The starting design was an 85-residue helical minibinder, modelled with its first and third helices lying against a bacterial cobalt-precorrin-8 methylmutase.

Target sequence: MSATGTDQKDRSHIYKLYESPVAPEEIEARSFEAIDQEATSHSFSDDEWIVVRRMIHTTADFSLIGDVKFSPGAIQSACEALRAGASLYADSNMIKSGLSLMRLKAVFPDYTKDKILCHIADEDVAEECKKAGLPRSLYAIRKARPHLDGAVIAIGNAPVALLELNRMIAEGEVKPAVVIAMPVGFVHVIESKEELMGIDAEYITIQGRRGGSGIAVSVVHSLLAIASDQKSGD

Starting binder: GVNLRDFFTPQDFEELKQLIGEDDPEQFLNFELATIRSMSPERQRAVLRSKIAFTKDMLQLAEDEKIRRLLRKLIRVYQRELASV

Folding the sequences together gives this model.
């Protein structure tokens, strides 16, 4: 054992870092390499894999590979929109707060946070949902309607927001650049995603009940990486 | 496991509607925790560490103090859940 000379089982793993340090900016790239090696097979294109790989990195969940679905034009349409400085719609302030303005500005230098629309906290939305007895998320996305054409839409929570968006698309009221559809829960979640996949829309979603704001943000950030012409594939 | 009412006041739940985008944020968070608890212990730890890291990243970006306060409470919820795995 000329290379080590010691029993590695007796030492804390931190000593491996001392012997072969990894710069902080390399940690993400090493994570992507590990994910590439553990993923034995998939049918995603190179750009689709960049998106799925980041989702796995964010969630530590390889089982996503079987359930992630892309419409044929999703990535191209999203990247074109992001390069043009398109509005983003977020169904929660979790998503709006999680989106990196630095990454957005790397793709469109004049991007500002007020182009990320989130109406869930608006006073008029709260009043309308209380009067109607219907979910706040429904009225929040209806308020955004004038801005949804060409927009990147991130839904990380509310299936009712996705159901209303599906209606607006199907009835020709709006044509988003892409719908990132990651709602969660027991009621309407599967129906909302299956409906989206059956209408004339570009989308990225996870079949089933899985989703969340973190996954939605990871998808937007991966699209920003693709749009900035990062071609490392790592 | 974690009881969300140990971390969030009724007013906090009202404010969480905005942050999470859900009309019943307590039910939503309980669903999320229940989903995690159905996993193997190793996987629970991995998912919870990822959620803590993501929530900390959001906290670094957030400017609104009400949002920042809620994000700090969420981190504590996930940390407490992780400790009980």
């Amino acid at each position: 054992m000329s290379a080590t000379g010691t029993d590695q089982k007796d030492r804390s793993h931190i000593y491996k870092l001392y012997e072969s340090p990894v710069a902080p900016e390399e940690i993400e790239a090493r994570s992507f390499e590990a994910i590439d090696q553990e993923a034995t097979s998939h049918s995603f294109s190179d750009d689709e894999w960049i998106v799925v790989r980041r989702m796995i990195h964010t969630t530590a969940d390889f089982s996503l590979i079987g359930d992630v679905k892309f419409s044929p034009g999703a990535i191209q349409s999203a990247c074109e929109a992001l390069r043009a400085g398109a509005s983003l719609y977020a169904d929660s302030n979790m998503i709006k707060s999680g989106l990196s303005l630095m990454r957005l500005k790397a793709v469109f230098p004049d991007y500002t946070k007020d182009k990320i629309l989130c109406h869930i906290a608006d006073e008029d939305v709260a009043e309308e949902c209380k009067k109607a007895g219907l979910p706040r998320s429904l009225y929040a996305i209806r308020k955004a309607r004038p801005h949804l054409d060409g927009a990147v839409i991130a839904i990380g929570n509310a299936p009712v927001a996705l159901l209303e968006l599906n209606r607006m698309i199907a009835e020709g009221e709006v044509k988003p650049a892409v719908v990132i559809a990651m709602p969660v829960g027991f009621v309407h979640v599967i129906e909302s995603k299956e409906e989206l996949m059956g209408i004339d829309a570009e989308y990225i979603t996870i079949q089933g009940r899985r989703g969340g704001s973190g996954i939605a943000v990871s998808v937007v950030h991966s699209l920003l990486a693709i749009a900035s012409d990062q071609k490392s594939g790592d | 496991g974690v009881n969300l009412r140990d971390f969030f006041t009724p007013q906090d739940f009202e404010e969480l509607k905005q942050l999470i985008g859900e009309d019943d944020p307590e039910q939503f968070l309980n669903f999320e925790l229940a989903t995690i608890r159905s996993m193997s212990p190793e996987r629970q730890r991995a998912v919870l560490r990822s959620k803590i890291a993501f929530t900390k990243d959001m906290l670094q970006l957030a400017e609104d103090e009400k949002i920042r306060r809620l994000l700090r409470k969420l981190i504590r919820v996930y940390q407490r859940e992780l400790a009980s795995v």

Binder helix 1 formed backbone hydrogen bonds with target Asn93, Met94 and Asn157, while Phe28 and Phe31 of helix 2 rested on the target loop from Val184 to Phe186. Helix 3 ran from a salt bridge between Arg43 and target Asp61 to a nonpolar strip of Phe54, Met58 and Leu61. All structures and outcomes here came from prediction, not from an assay. Each variant was compared with its parent, the best design up to that point.

## Variant 1: S50N

S50N, in helix 3, was disfavored by the calculation. Ser50 had rested against target Thr59 and hydrogen-bonded to the backbone of Thr58. Asparagine may have been too bulky so close to the target's main chain, but the variant could not be placed reliably enough to tell. The starting design remained the parent.

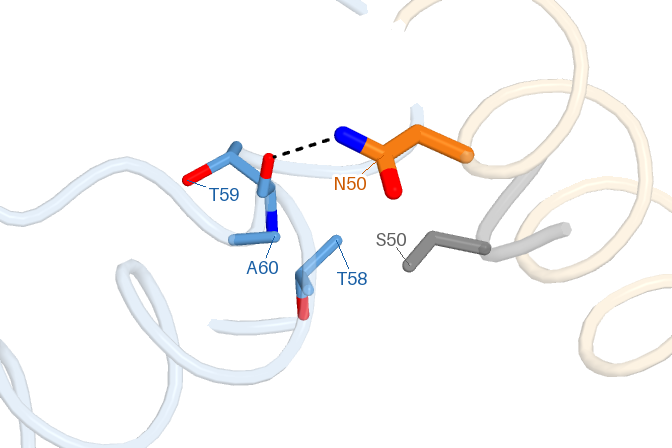
S50N is shown beside target Thr58, Thr59 and Ala60, with the old side chain gray, the new one orange and target residues blue. Here and below, any dashes link polar atoms that lie close in one sampled model; the text counts only contacts that most of the models share.

## Variant 2: Q18H

With Q18H, in helix 1, the modelled interface improved greatly. Like the glutamine, His18 made a backbone-to-backbone hydrogen bond with target Asn93 and lay against Ala121, but it also reached Ile120 and hydrogen-bonded to Arg136. A flat ring with polar edges plausibly suited this mixed patch. Although binder Ser50 lost its bond to target Thr58, the variant became the parent.

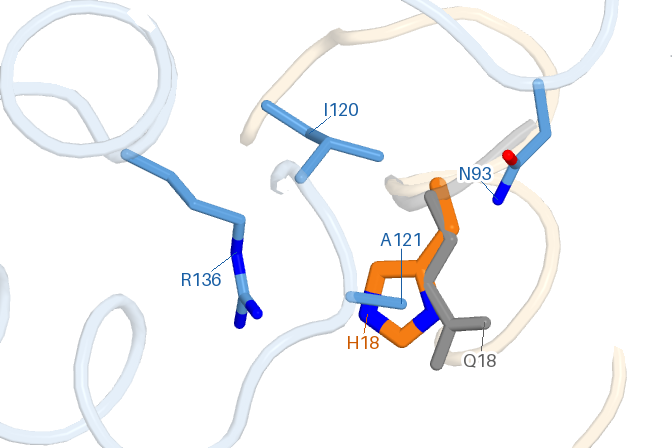
Q18H is shown with target Asn93, Ile120, Ala121 and Arg136.

## Variant 3: E22T and L74I

Pairing E22T, in the loop after helix 1, with L74I, in helix 4, left the modelled interface about as good as before. Glu22 had hydrogen-bonded to target Asn157, which threonine only grazed, and both leucine and isoleucine at binder position 74 merely brushed target Met94. Unless the two effects cancelled, the glutamate's bond was worth little. Neither mutation was kept.

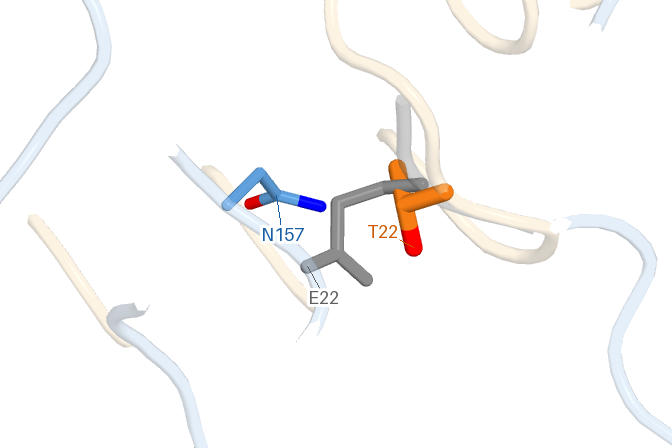
E22T is shown next to target Asn157.

## Variant 4: A62S

The calculation disfavored A62S, in the loop between helices 3 and 4, and alanine was retained. Ala62 had scarcely met target Ser97, whereas serine hydrogen-bonded to it, and binder Asp23 and Ser50 regained bonds to the target backbone. These gains did not explain the result. Possibly the hydroxyl cost more to remove from water than its bond repaid.

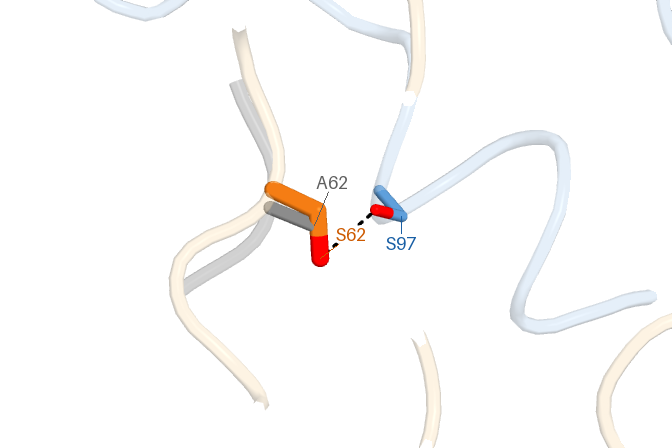
A62S is shown next to target Ser97.

## Variant 5: F31L and R43G

The modelled interface deteriorated when F31L, in helix 2, was combined with R43G, in helix 3. Leucine preserved the contact with target Phe186, but glycine gave up both the salt bridge to target Asp61 and the hydrogen bond to the Ala60 backbone. Gains elsewhere, including a salt bridge from binder Asp23 to target Arg136, did not compensate. Glycine can also loosen a helix, and leucine offers less surface than phenylalanine, so either mutation could have contributed. Both were dropped.

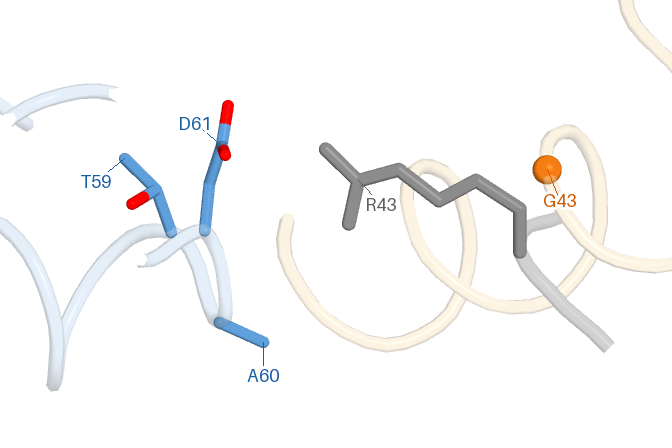
R43G is shown with target Thr59, Ala60 and Asp61.

## Variant 6: F54Y

F54Y, in helix 3, was strongly disfavored and was not carried forward. Phe54 had lain on target Gly214 and Val217, a helical surface with no side chain to accept a hydrogen bond. The variant had no dependable binding geometry, so crowding or burial of an unpaired tyrosine hydroxyl could only be inferred.

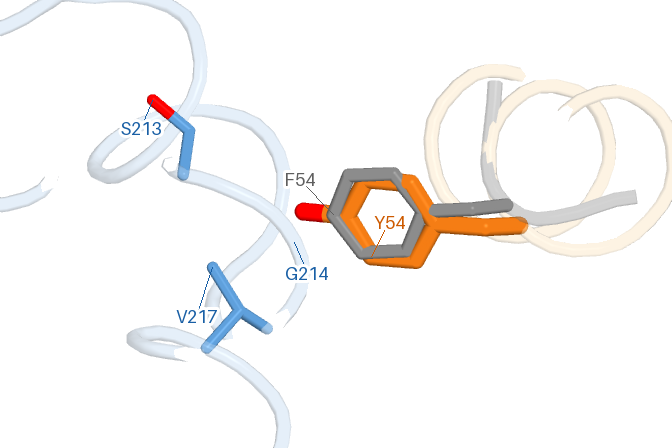
F54Y is shown with target Ser213, Gly214 and Val217.

## Variant 7: A62Y

With A62Y the modelled interface deteriorated sharply, and the parent stood. Alanine had made only glancing contact with target Ser97, and with tyrosine the binder's placement became uncertain. Taken with the serine result, this suggested that the loop position suited a small, nonpolar side chain.

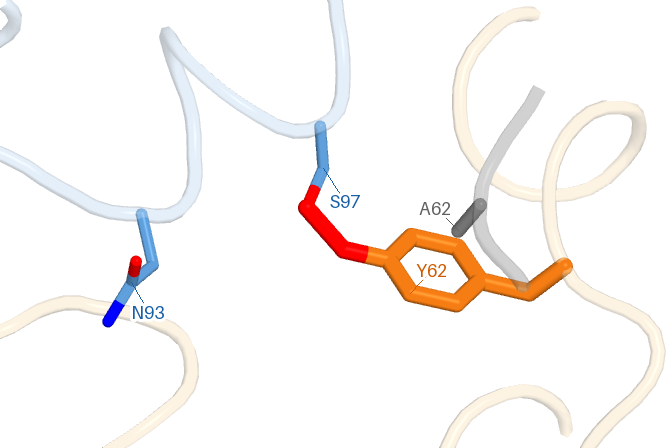
A62Y is shown with target Asn93 and Ser97.

## Variant 8: S50D and F54N

The helix 3 pair S50D and F54N was heavily disfavored and was discarded. In the parent, Ser50 had skimmed target Thr58, Thr59 and Ala60, while Phe54 had covered Gly214 and Val217. No reliable complex emerged for the variant. Loss of the aromatic ring and a new negative charge near the target backbone were both plausible causes, but their effects could not be separated.

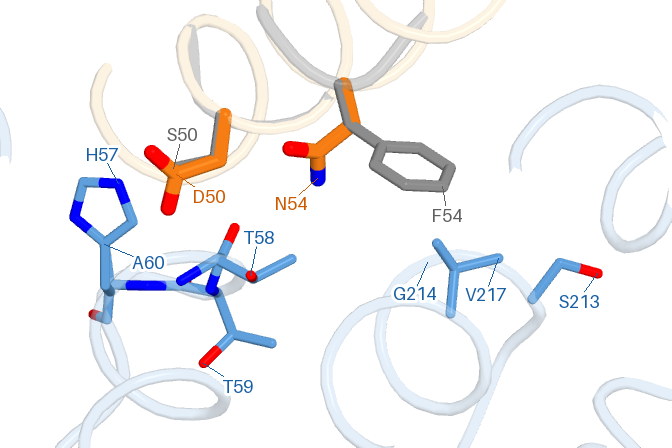
F54N and S50D are laid onto the parent's pose beside target His57, Thr58, Thr59, Ala60, Ser213, Gly214 and Val217.

## Variant 9: E22V and S50A

E22V together with S50A was favored by the calculation. Val22 gave up the glutamate's hydrogen bond to target Asn157 and kept only a light touch. Ala50 settled against target Thr59, which serine had only skimmed, and binder Phe54 gained contact with target Thr58. A small, helix-favoring methyl group may have seated helix 3 more snugly, although neither mutation was tested alone. Both passed into the new parent.

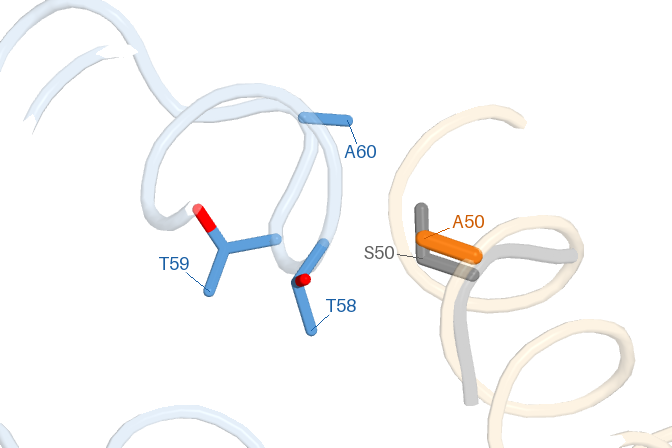
S50A is shown with target Thr58, Thr59 and Ala60.

## Variant 10: H18D and L19F

The neighboring helix 1 mutations H18D and L19F made the modelled interface deteriorate severely. In this parent His18 no longer bonded to target Arg136, but still covered Ile120 and Ala121. Aspartate formed a salt bridge with Arg136 while losing the Ile120 contact and the backbone bond to Asn93. Phe19 retained leucine's contacts with target Met94 and also pressed on Asn93. Loss of the histidine ring or the added bulk beside it may have disturbed the close backbone pairing. Neither mutation was retained.

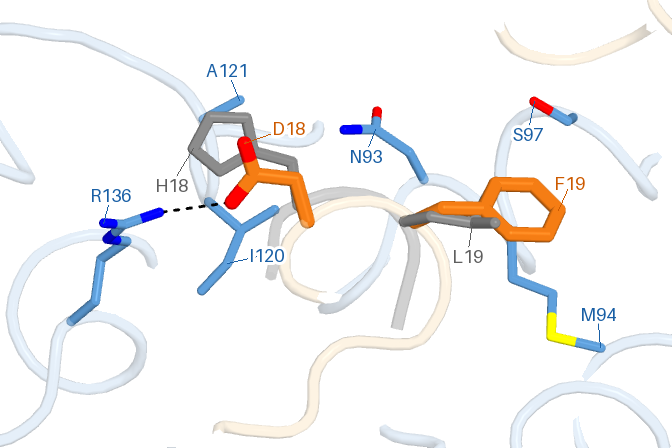
H18D and L19F are shown with target Asn93, Met94, Ser97, Ile120, Ala121 and Arg136.

## Variant 11: A62Q and I67E

A62Q combined with I67E, in helix 4, was disfavored, leaving the parent in place. Two marginal contacts became hydrogen bonds, from Gln62 to target Ser97 and from Glu67 to target Asn93. Binder His18, Val22 and Asp23 also gained contacts, but Phe54 drew away from target Thr58 and Leu61 from target Ser100. The polar groups may have cost more in lost hydration and helix 3 packing than they returned.

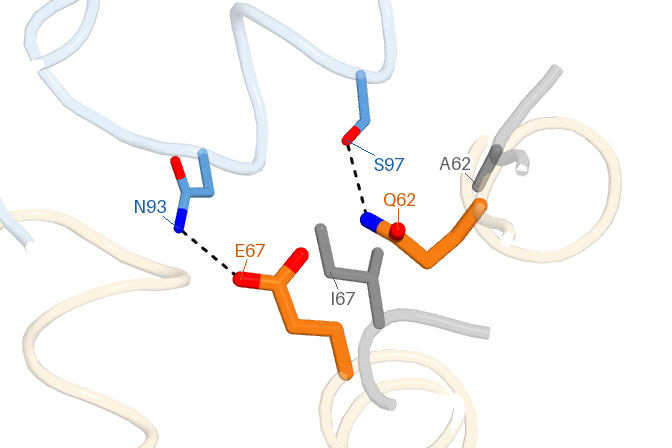
I67E and A62Q are shown with target Asn93 and Ser97.

## Variant 12: R43Q

The calculation was essentially indifferent to R43Q, and arginine stayed. Glutamine preserved the hydrogen bond to the backbone of target Ala60 but lost the packing and salt bridge with Asp61. The charge pair therefore seemed dispensable, and its loss was unlikely to account by itself for the earlier decline with F31L and R43G.

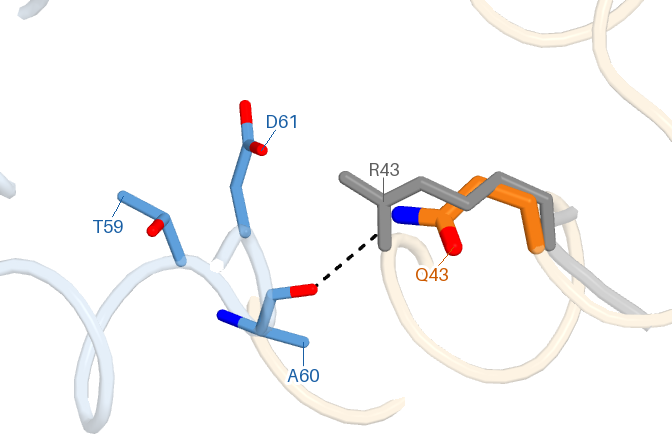
R43Q is shown with target Thr59, Ala60 and Asp61.

## Variant 13: M58V

M58V, in helix 3, improved the modelled interface by a large margin and was carried forward. In the parent, methionine had packed only against target Met94, whereas valine met Met94, Ser97 and Gly98. Binder Phe54 exchanged its contact with target Thr58 for Met94 and Ser213, and binder Asp23 reached target Pro135. The short, branched side chain probably fitted the shallow surface at Gly98 and let neighboring residues close in.

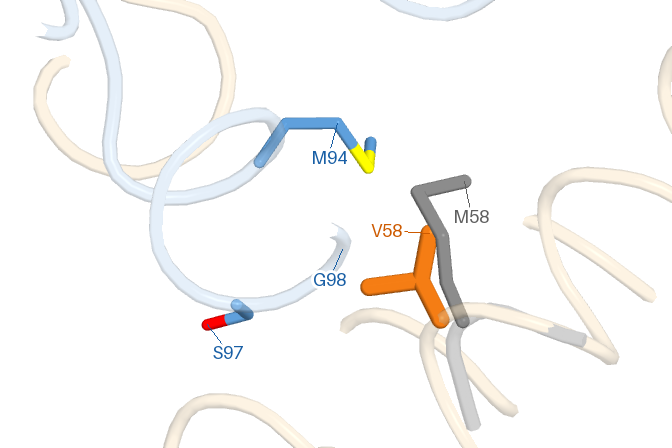
M58V is shown with target Met94, Ser97 and Gly98.

## Variant 14: F28Y

F28Y, in helix 2, was neither favored nor disfavored to any real degree. Both rings lay against target Asn157 and Val184, and tyrosine added a hydrogen bond to Asn157. The site apparently accommodated a hydroxyl, perhaps because a polar partner was at hand, but gained little from it. Phenylalanine was kept.

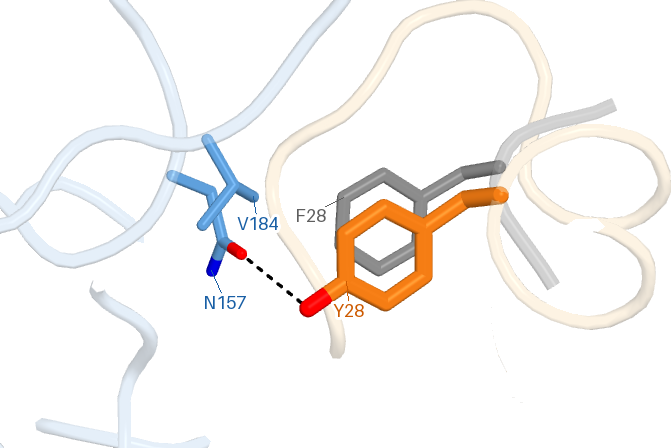
F28Y is shown with target Asn157 and Val184.

## Variant 15: V58H

The calculation strongly disfavored V58H, so valine remained. Histidine touched the same target residues and added hydrogen bonds to Ser97 and the backbones of Met94 and Gly98. Elsewhere, despite some new packing, binder Asp23 lost its hold on target Pro135 and Arg136. The larger, polar ring may have shifted the binder's seating, consistent with the advantage of valine over methionine.

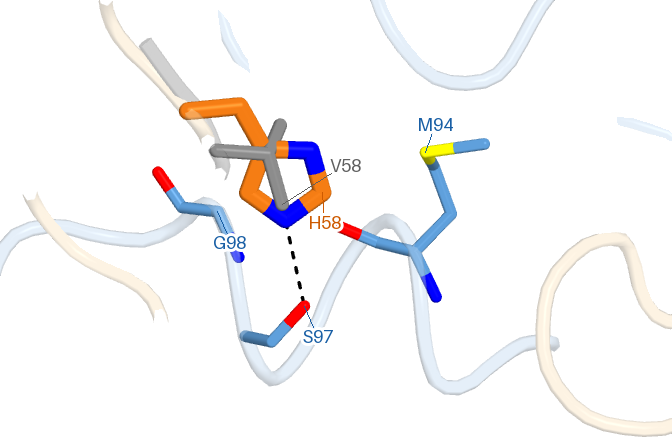
V58H is shown with target Met94, Ser97 and Gly98.

## The resulting design and the target's preferences

The best design was variant 13, which carried Q18H, E22V, S50A and M58V. Its interface was confidently predicted and was strongly favored over that of the starting design.

Final binder: GVNLRDFFTPQDFEELKHLIGVDDPEQFLNFELATIRSMSPERQRAVLRAKIAFTKDVLQLAEDEKIRRLLRKLIRVYQRELASV

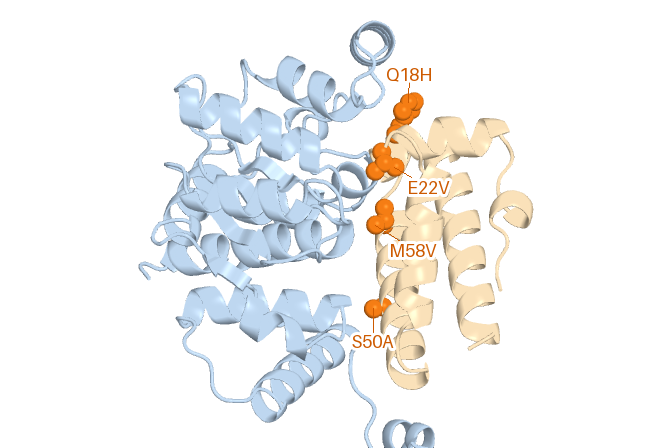
The final complex is shown with the target pale blue, the binder pale orange and the side chains that differ from the start as orange spheres.

The predictions favored a closely fitted, nonpolar face on binder helix 3: phenylalanine at 54 against target Gly214 and Val217, and compact valine at 58 against Met94, Ser97 and Gly98. Alanine at binder position 50 suited target Thr59, though it was favored only in company with Val22. On helix 1, they favored histidine at 18 over target Ile120 and Ala121, with Leu19 beside it and the backbone bonds to Asn93 and Met94 intact. Binder position 28 accepted either phenylalanine or tyrosine, and position 43 either arginine or glutamine, both of which reached the target backbone.

The changes to avoid, by these predictions, were a hydroxyl on the ring at binder position 54 and larger or more polar side chains at 50, 58 and 62. Every variant that added a hydrogen bond to target Ser97 fared worse than its parent. On this surface, side-chain fit appeared to matter more than extra hydrogen bonds or salt bridges.